Student: The target is a eukaryotic 14-3-3 domain-containing protein, with this sequence: MSVNASSETYLERVGIVDKSREAYQAAFDISTENMQPTHPIRLGLALNFSVFYYEILGSREQACELAKKAFDDAIAELDQLTEDSYKDSTLIMQLLRDNLTLWTSDNTEETEEGREN

The starting minibinder is: QLEELLDALEKAIVFFSLFLPEEDAEDFQEEFKKTLEEMEGLSPEERTRRYIRFFRELNAAYLRRRRR

Tutor: Every structure and every effect on binding we discuss comes from prediction, not from laboratory measurement.

Student: The binder's F16, in its first helix, rests against the target's Y24 and F52. What does F16E do?

Tutor: It ranks worse than the parent, our best design so far. The glutamate still reaches both rings and hydrogen-bonds to Y24, but that probably cannot repay the cost of burying a charge in an aromatic patch.

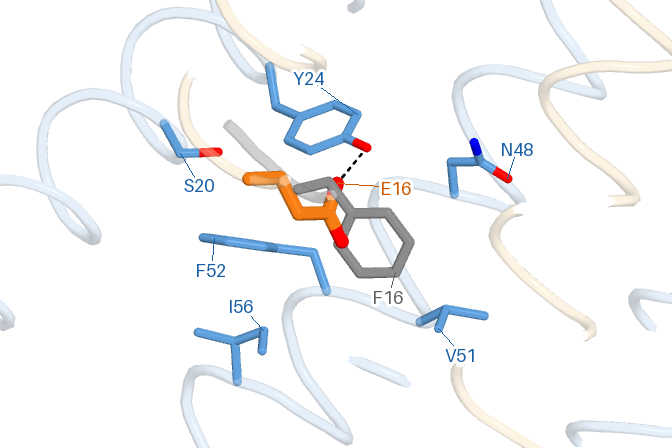
F16E near the target's Y24 and F52, with the old side chain gray, the new one orange and target residues blue. Only one of the repeated predictions is pictured each time, with dashes for its possible hydrogen bonds; the description keeps to bonds found in a majority of the models.

Student: Next door, F15 lies against the target's K19 and S20. How does F15Y fare?

Tutor: The ranking is about level, so the parent stays. Tyrosine keeps those neighbors and also reaches the target's A23, to no evident advantage.

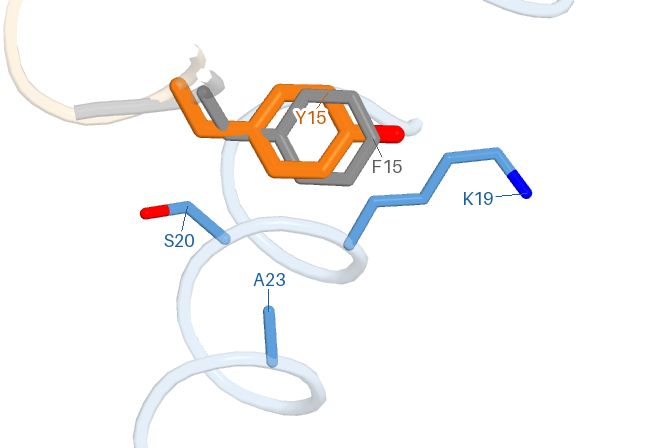
F15Y beside the target's K19, S20 and A23.

Student: The binder's L9 only grazes the target's A27 and L45. What about L9R?

Tutor: That variant underperforms in silico and is dropped. Arginine leans on L45, a nonpolar neighbor that likely offers its charge no compensation.

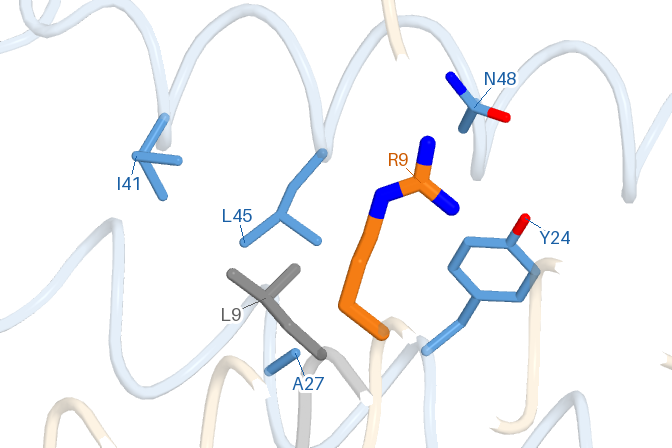
L9R with the target's A27 and L45.

Student: In the third helix, N59 touches the target's L47 and hydrogen-bonds to its N99. What happens with N59K?

Tutor: It is predicted to impair binding severely, and we keep the parent. The binder has no reliable placement, so I can only infer that a long, charged lysine cannot stand in for the short amide.

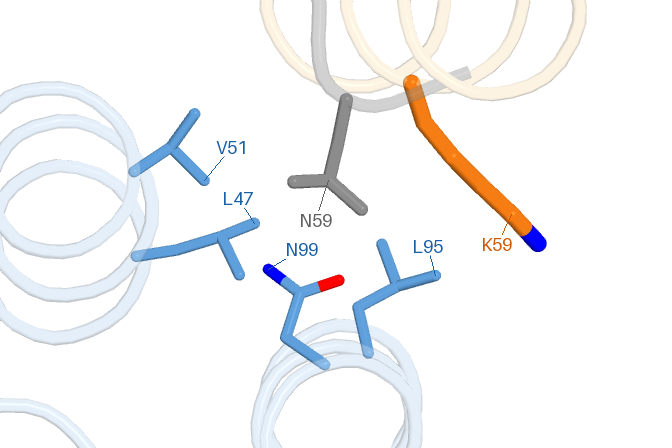
N59K laid onto the parent's pose, near the target's L47 and N99.

Student: Y62 contacts the target's V51, E55 and W103, hydrogen-bonding to the last two. And Y62W?

Tutor: It ranks about the same and is not adopted. Tryptophan lacks those hydrogen bonds but covers the target's V51, E55 and I56, suggesting that another large ring can do a comparable job.

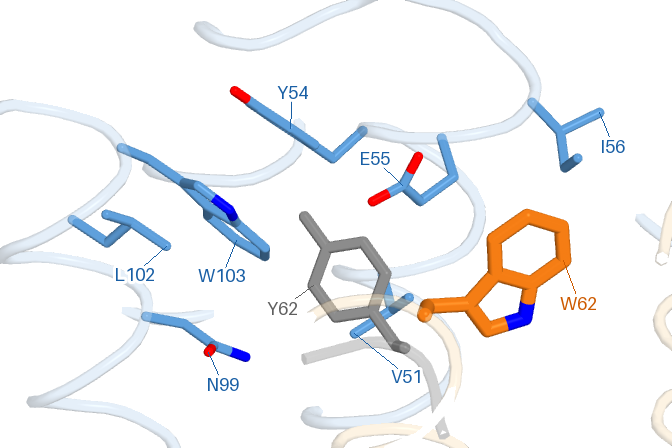
Y62W among the target's V51, E55, I56 and W103.

Student: Back at F15, beside the target's K19 and S20, what does F15S do?

Tutor: It is computed to be roughly neutral, leaving the parent in place. Serine gives up K19 and hydrogen-bonds to S20. With both tyrosine and serine tolerated, the ring here seems dispensable.

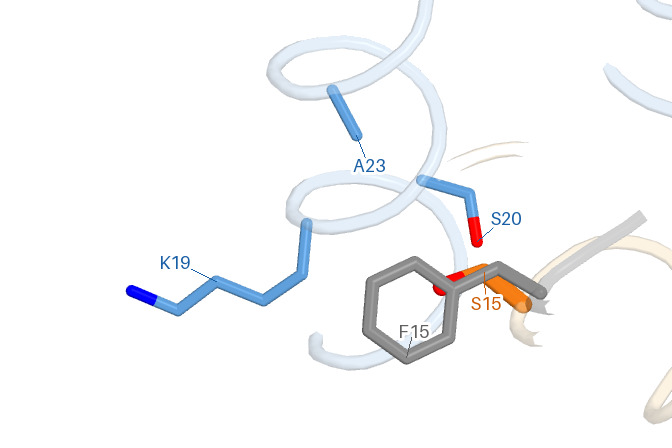
F15S near the target's K19 and S20.

Student: How about N59M, replacing the amide that meets the target's L47 and N99?

Tutor: It ranks far worse and is discarded, again without a dependable binding arrangement. Methionine is uncharged, so lysine's charge cannot be the whole story. Extra length or loss of the bond to N99 could explain both.

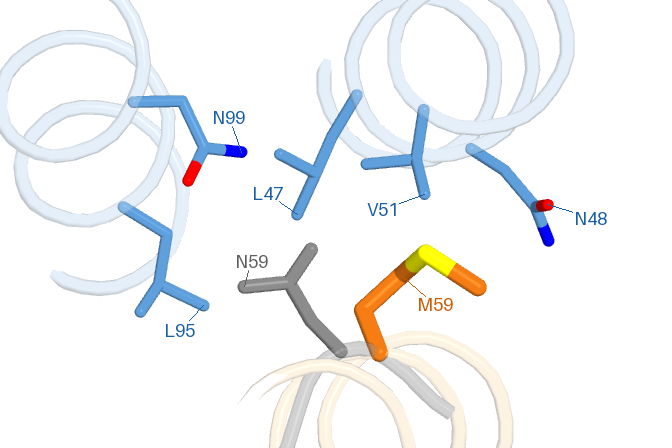
N59M with the target's L47, L95 and N99.

Student: The binder's I52 sits against the target's P40 and D88. What comes of I52W?

Tutor: It is expected to reduce affinity sharply, so the parent stands. The complex cannot be modelled with confidence, though a plausible guess is that tryptophan is too bulky for this spot.

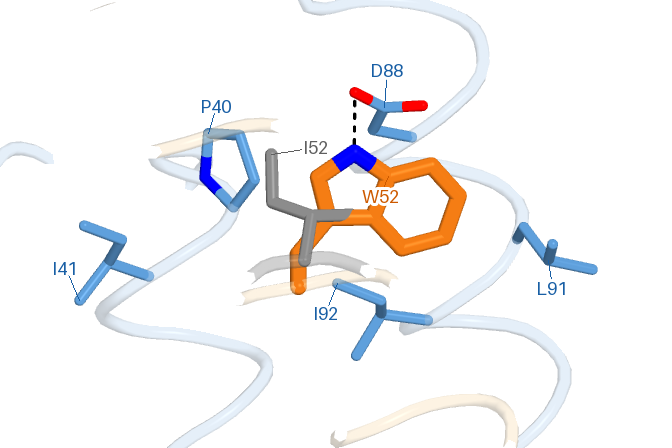
I52W near the target's P40, I41 and D88.

Student: The binder's R56 lies along the target's L91 and L95. What about R56I?

Tutor: This variant outperforms the parent in silico and takes its place. Isoleucine touches the same leucines, probably suiting them better because it carries no charge. Elsewhere, the binder's R65 gains a salt bridge to the target's E55 while Y62 loses its hydrogen bonds, so the cause may not be purely local.

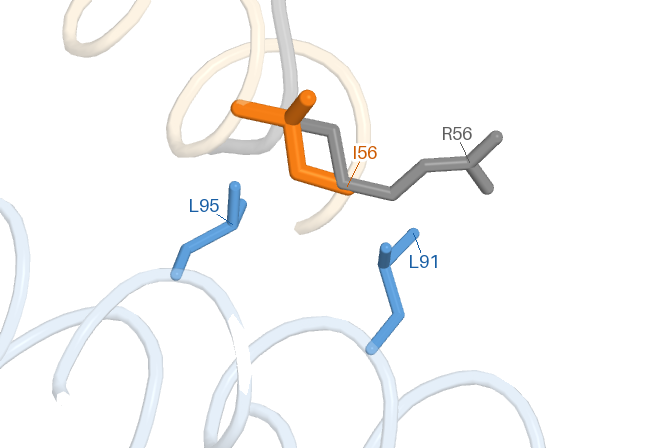
R56I against the target's L91 and L95.

Student: In this parent, F55 touches the target's I41, G44, L45 and N48, with a backbone hydrogen bond to N48. How does F55L do?

Tutor: It is predicted to improve binding and is carried forward. Leucine retains G44, N48 and the hydrogen bond, and its smaller size may let the helix settle differently. The binder's L18 now engages the target's N-terminus, while the binder's I56 leaves both leucines, which makes the gain hard to assign.

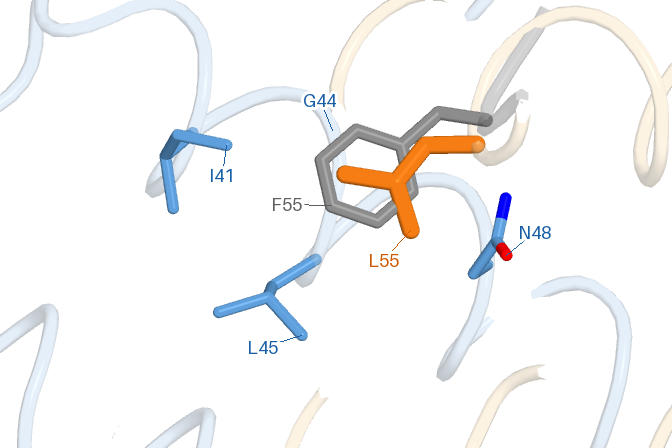
F55L with the target's I41, G44, L45 and N48.

Student: P21, in a binder loop, just brushes the target's S2. What does P21A do?

Tutor: It ranks far worse and is not kept. Alanine makes no lasting contact, and the binder's L18 loses its hold on the target's N-terminus. Proline's rigidity may help shape this loop.

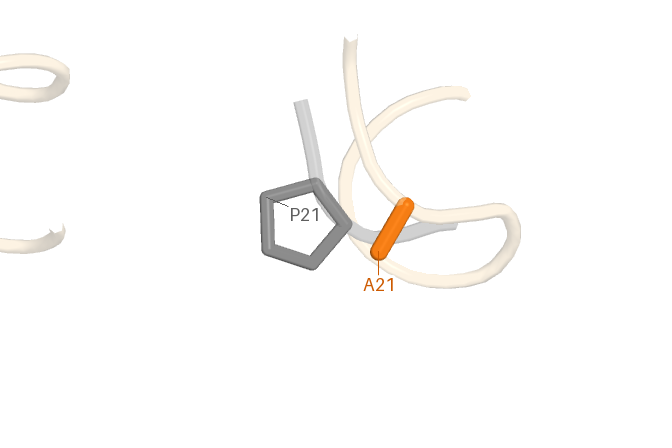
P21A, with the parent laid onto the new pose and no target residue close enough to draw.

Student: F19 contacts the target's V3, R13, I16, V17 and I56, and has a backbone hydrogen bond to its N4. What about F19A?

Tutor: It is computed to be favorable and joins the parent. Alanine still touches the target's I56, and backbone hydrogen bonds form from the binder's A19 to the target's R13 and from the binder's A12 to the target's S20. Removing the ring perhaps lets the helix sit closer. L18's N-terminal contacts vanish here too, so their loss alone is a poor explanation for P21A.

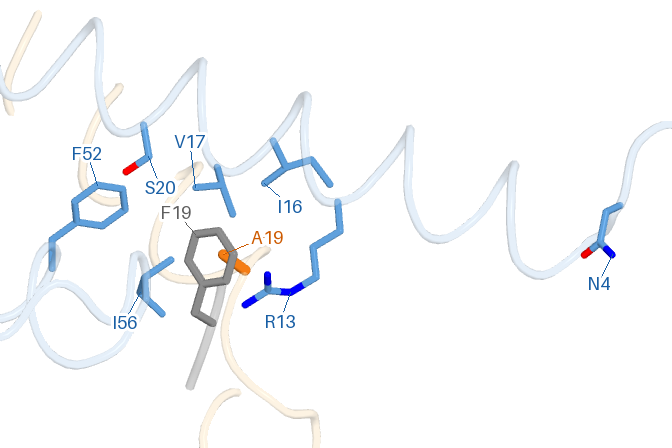
F19A near the target's R13, I16, V17 and I56.

Student: N59 still meets the target's L47 and N99. How does N59I fare?

Tutor: It underperforms badly in silico, and asparagine stays. Isoleucine contacts the target's N48 and V51 instead, with no bond to N99. Three different replacements now point to that hydrogen bond as the likely requirement.

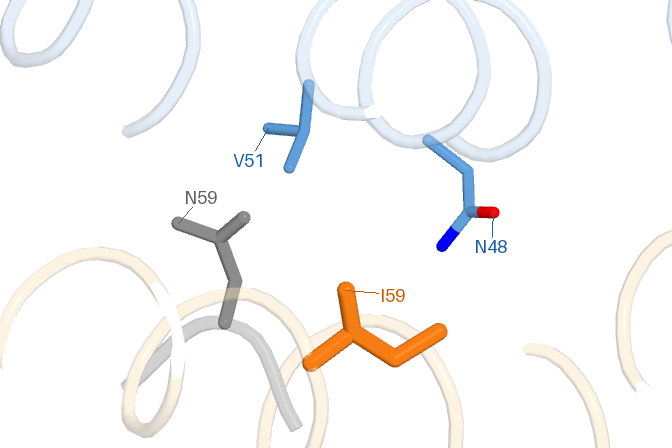
N59I by the target's N48 and V51, with the parent laid onto the new pose.

Student: The binder's L58 has only a glancing contact with the target's N48. And L58T?

Tutor: It is expected to enhance affinity, and this variant becomes the parent. Threonine has no persistent target contact, although the binder's I56 regains the target's L95. The contacts do not clearly explain the gain.

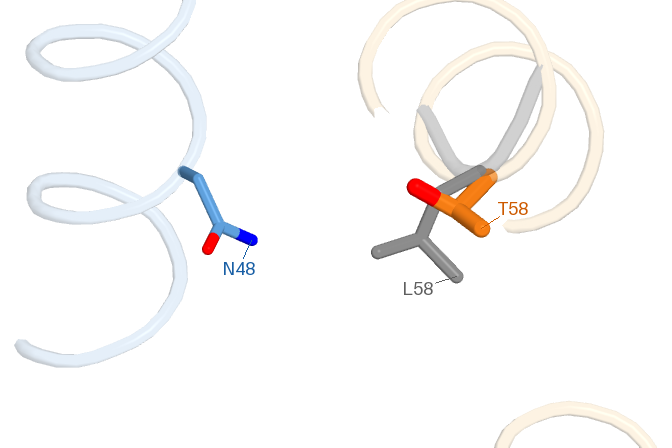
L58T near the target's N48.

Student: L20, in the binder's loop, lightly touches the target's I56. What happens with L20P?

Tutor: It is computed to be strongly unfavorable, so leucine remains. Proline holds no steady contact, the binder's A19 loses its bond to the target's R13, and the binder's L5 and L9 leave the target's L45. Restricting the backbone here may displace the preceding helix.

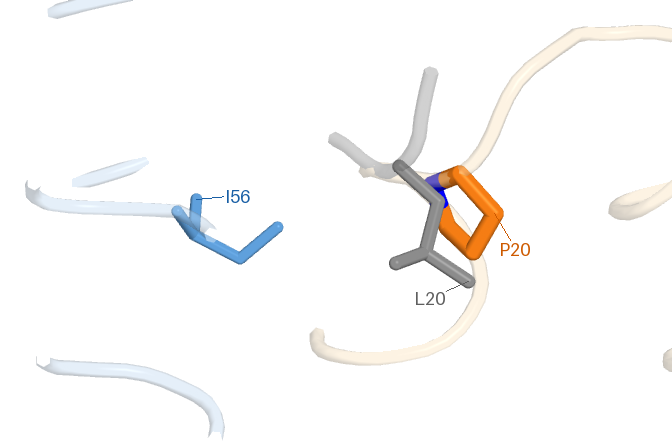
L20P near the target's I56.

Student: Y62 again touches the target's V51 and E55 and hydrogen-bonds to E55 and W103. What does Y62T do?

Tutor: It ranks far worse and is set aside. Threonine makes no sustained contact, and the binder's L63 and R67 both lose the target's D98. Since tryptophan is tolerated in an earlier parent, the reach of a large ring probably matters more than the hydroxyl.

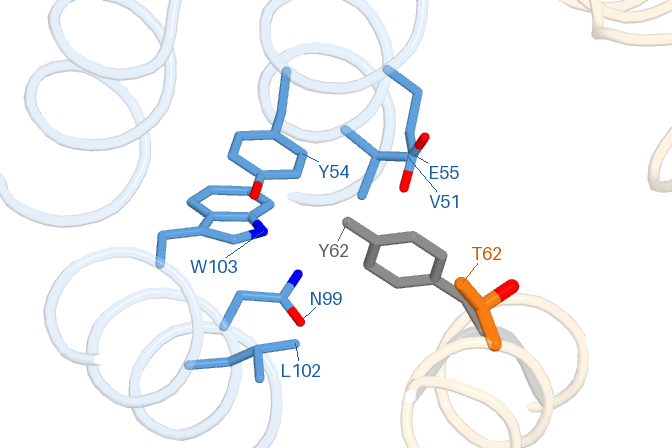
Y62T with the target's V51, E55 and W103.

Student: Which design is best overall?

Tutor: The one carrying R56I, F55L, F19A and L58T. It ranks far better than the start, and its interface is predicted with confidence.

Its sequence is: QLEELLDALEKAIVFFSLALPEEDAEDFQEEFKKTLEEMEGLSPEERTRRYIRFLIETNAAYLRRRRR

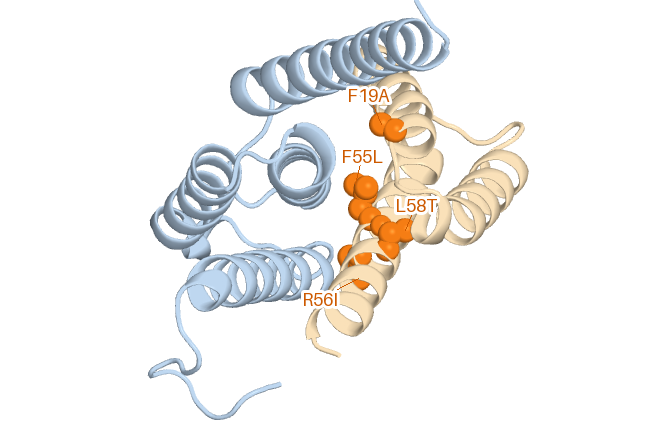
The whole final complex, with the target pale blue, the binder pale orange and side chains that differ from the start as orange spheres.

Student: So what does this target want from a binder?

Tutor: The predictions favor two helices with largely nonpolar faces and a few well-placed polar groups. On the first, the binder's F16 covers the target's Y24 and F52, L9 meets L45, and a small A19 allows a backbone bond to R13. Position 15 is permissive.

On the third helix, they favor moderately sized aliphatic side chains: the binder's I52 by the target's P40, L55 over G44, and I56 against L91 and L95. Position 59 needs asparagine facing the target's N99, position 62 a large aromatic near its V51 and E55, and position 58 prefers threonine to leucine. The binder's R66 and R67 form modelled salt bridges with the target's E55, D106 and D98, though no variant tests them.

The predictions argue against charges at binder positions 9, 16 and 56, great bulk at 52, replacing N59, shrinking 62, and either adding a proline at 20 or removing the one at 21.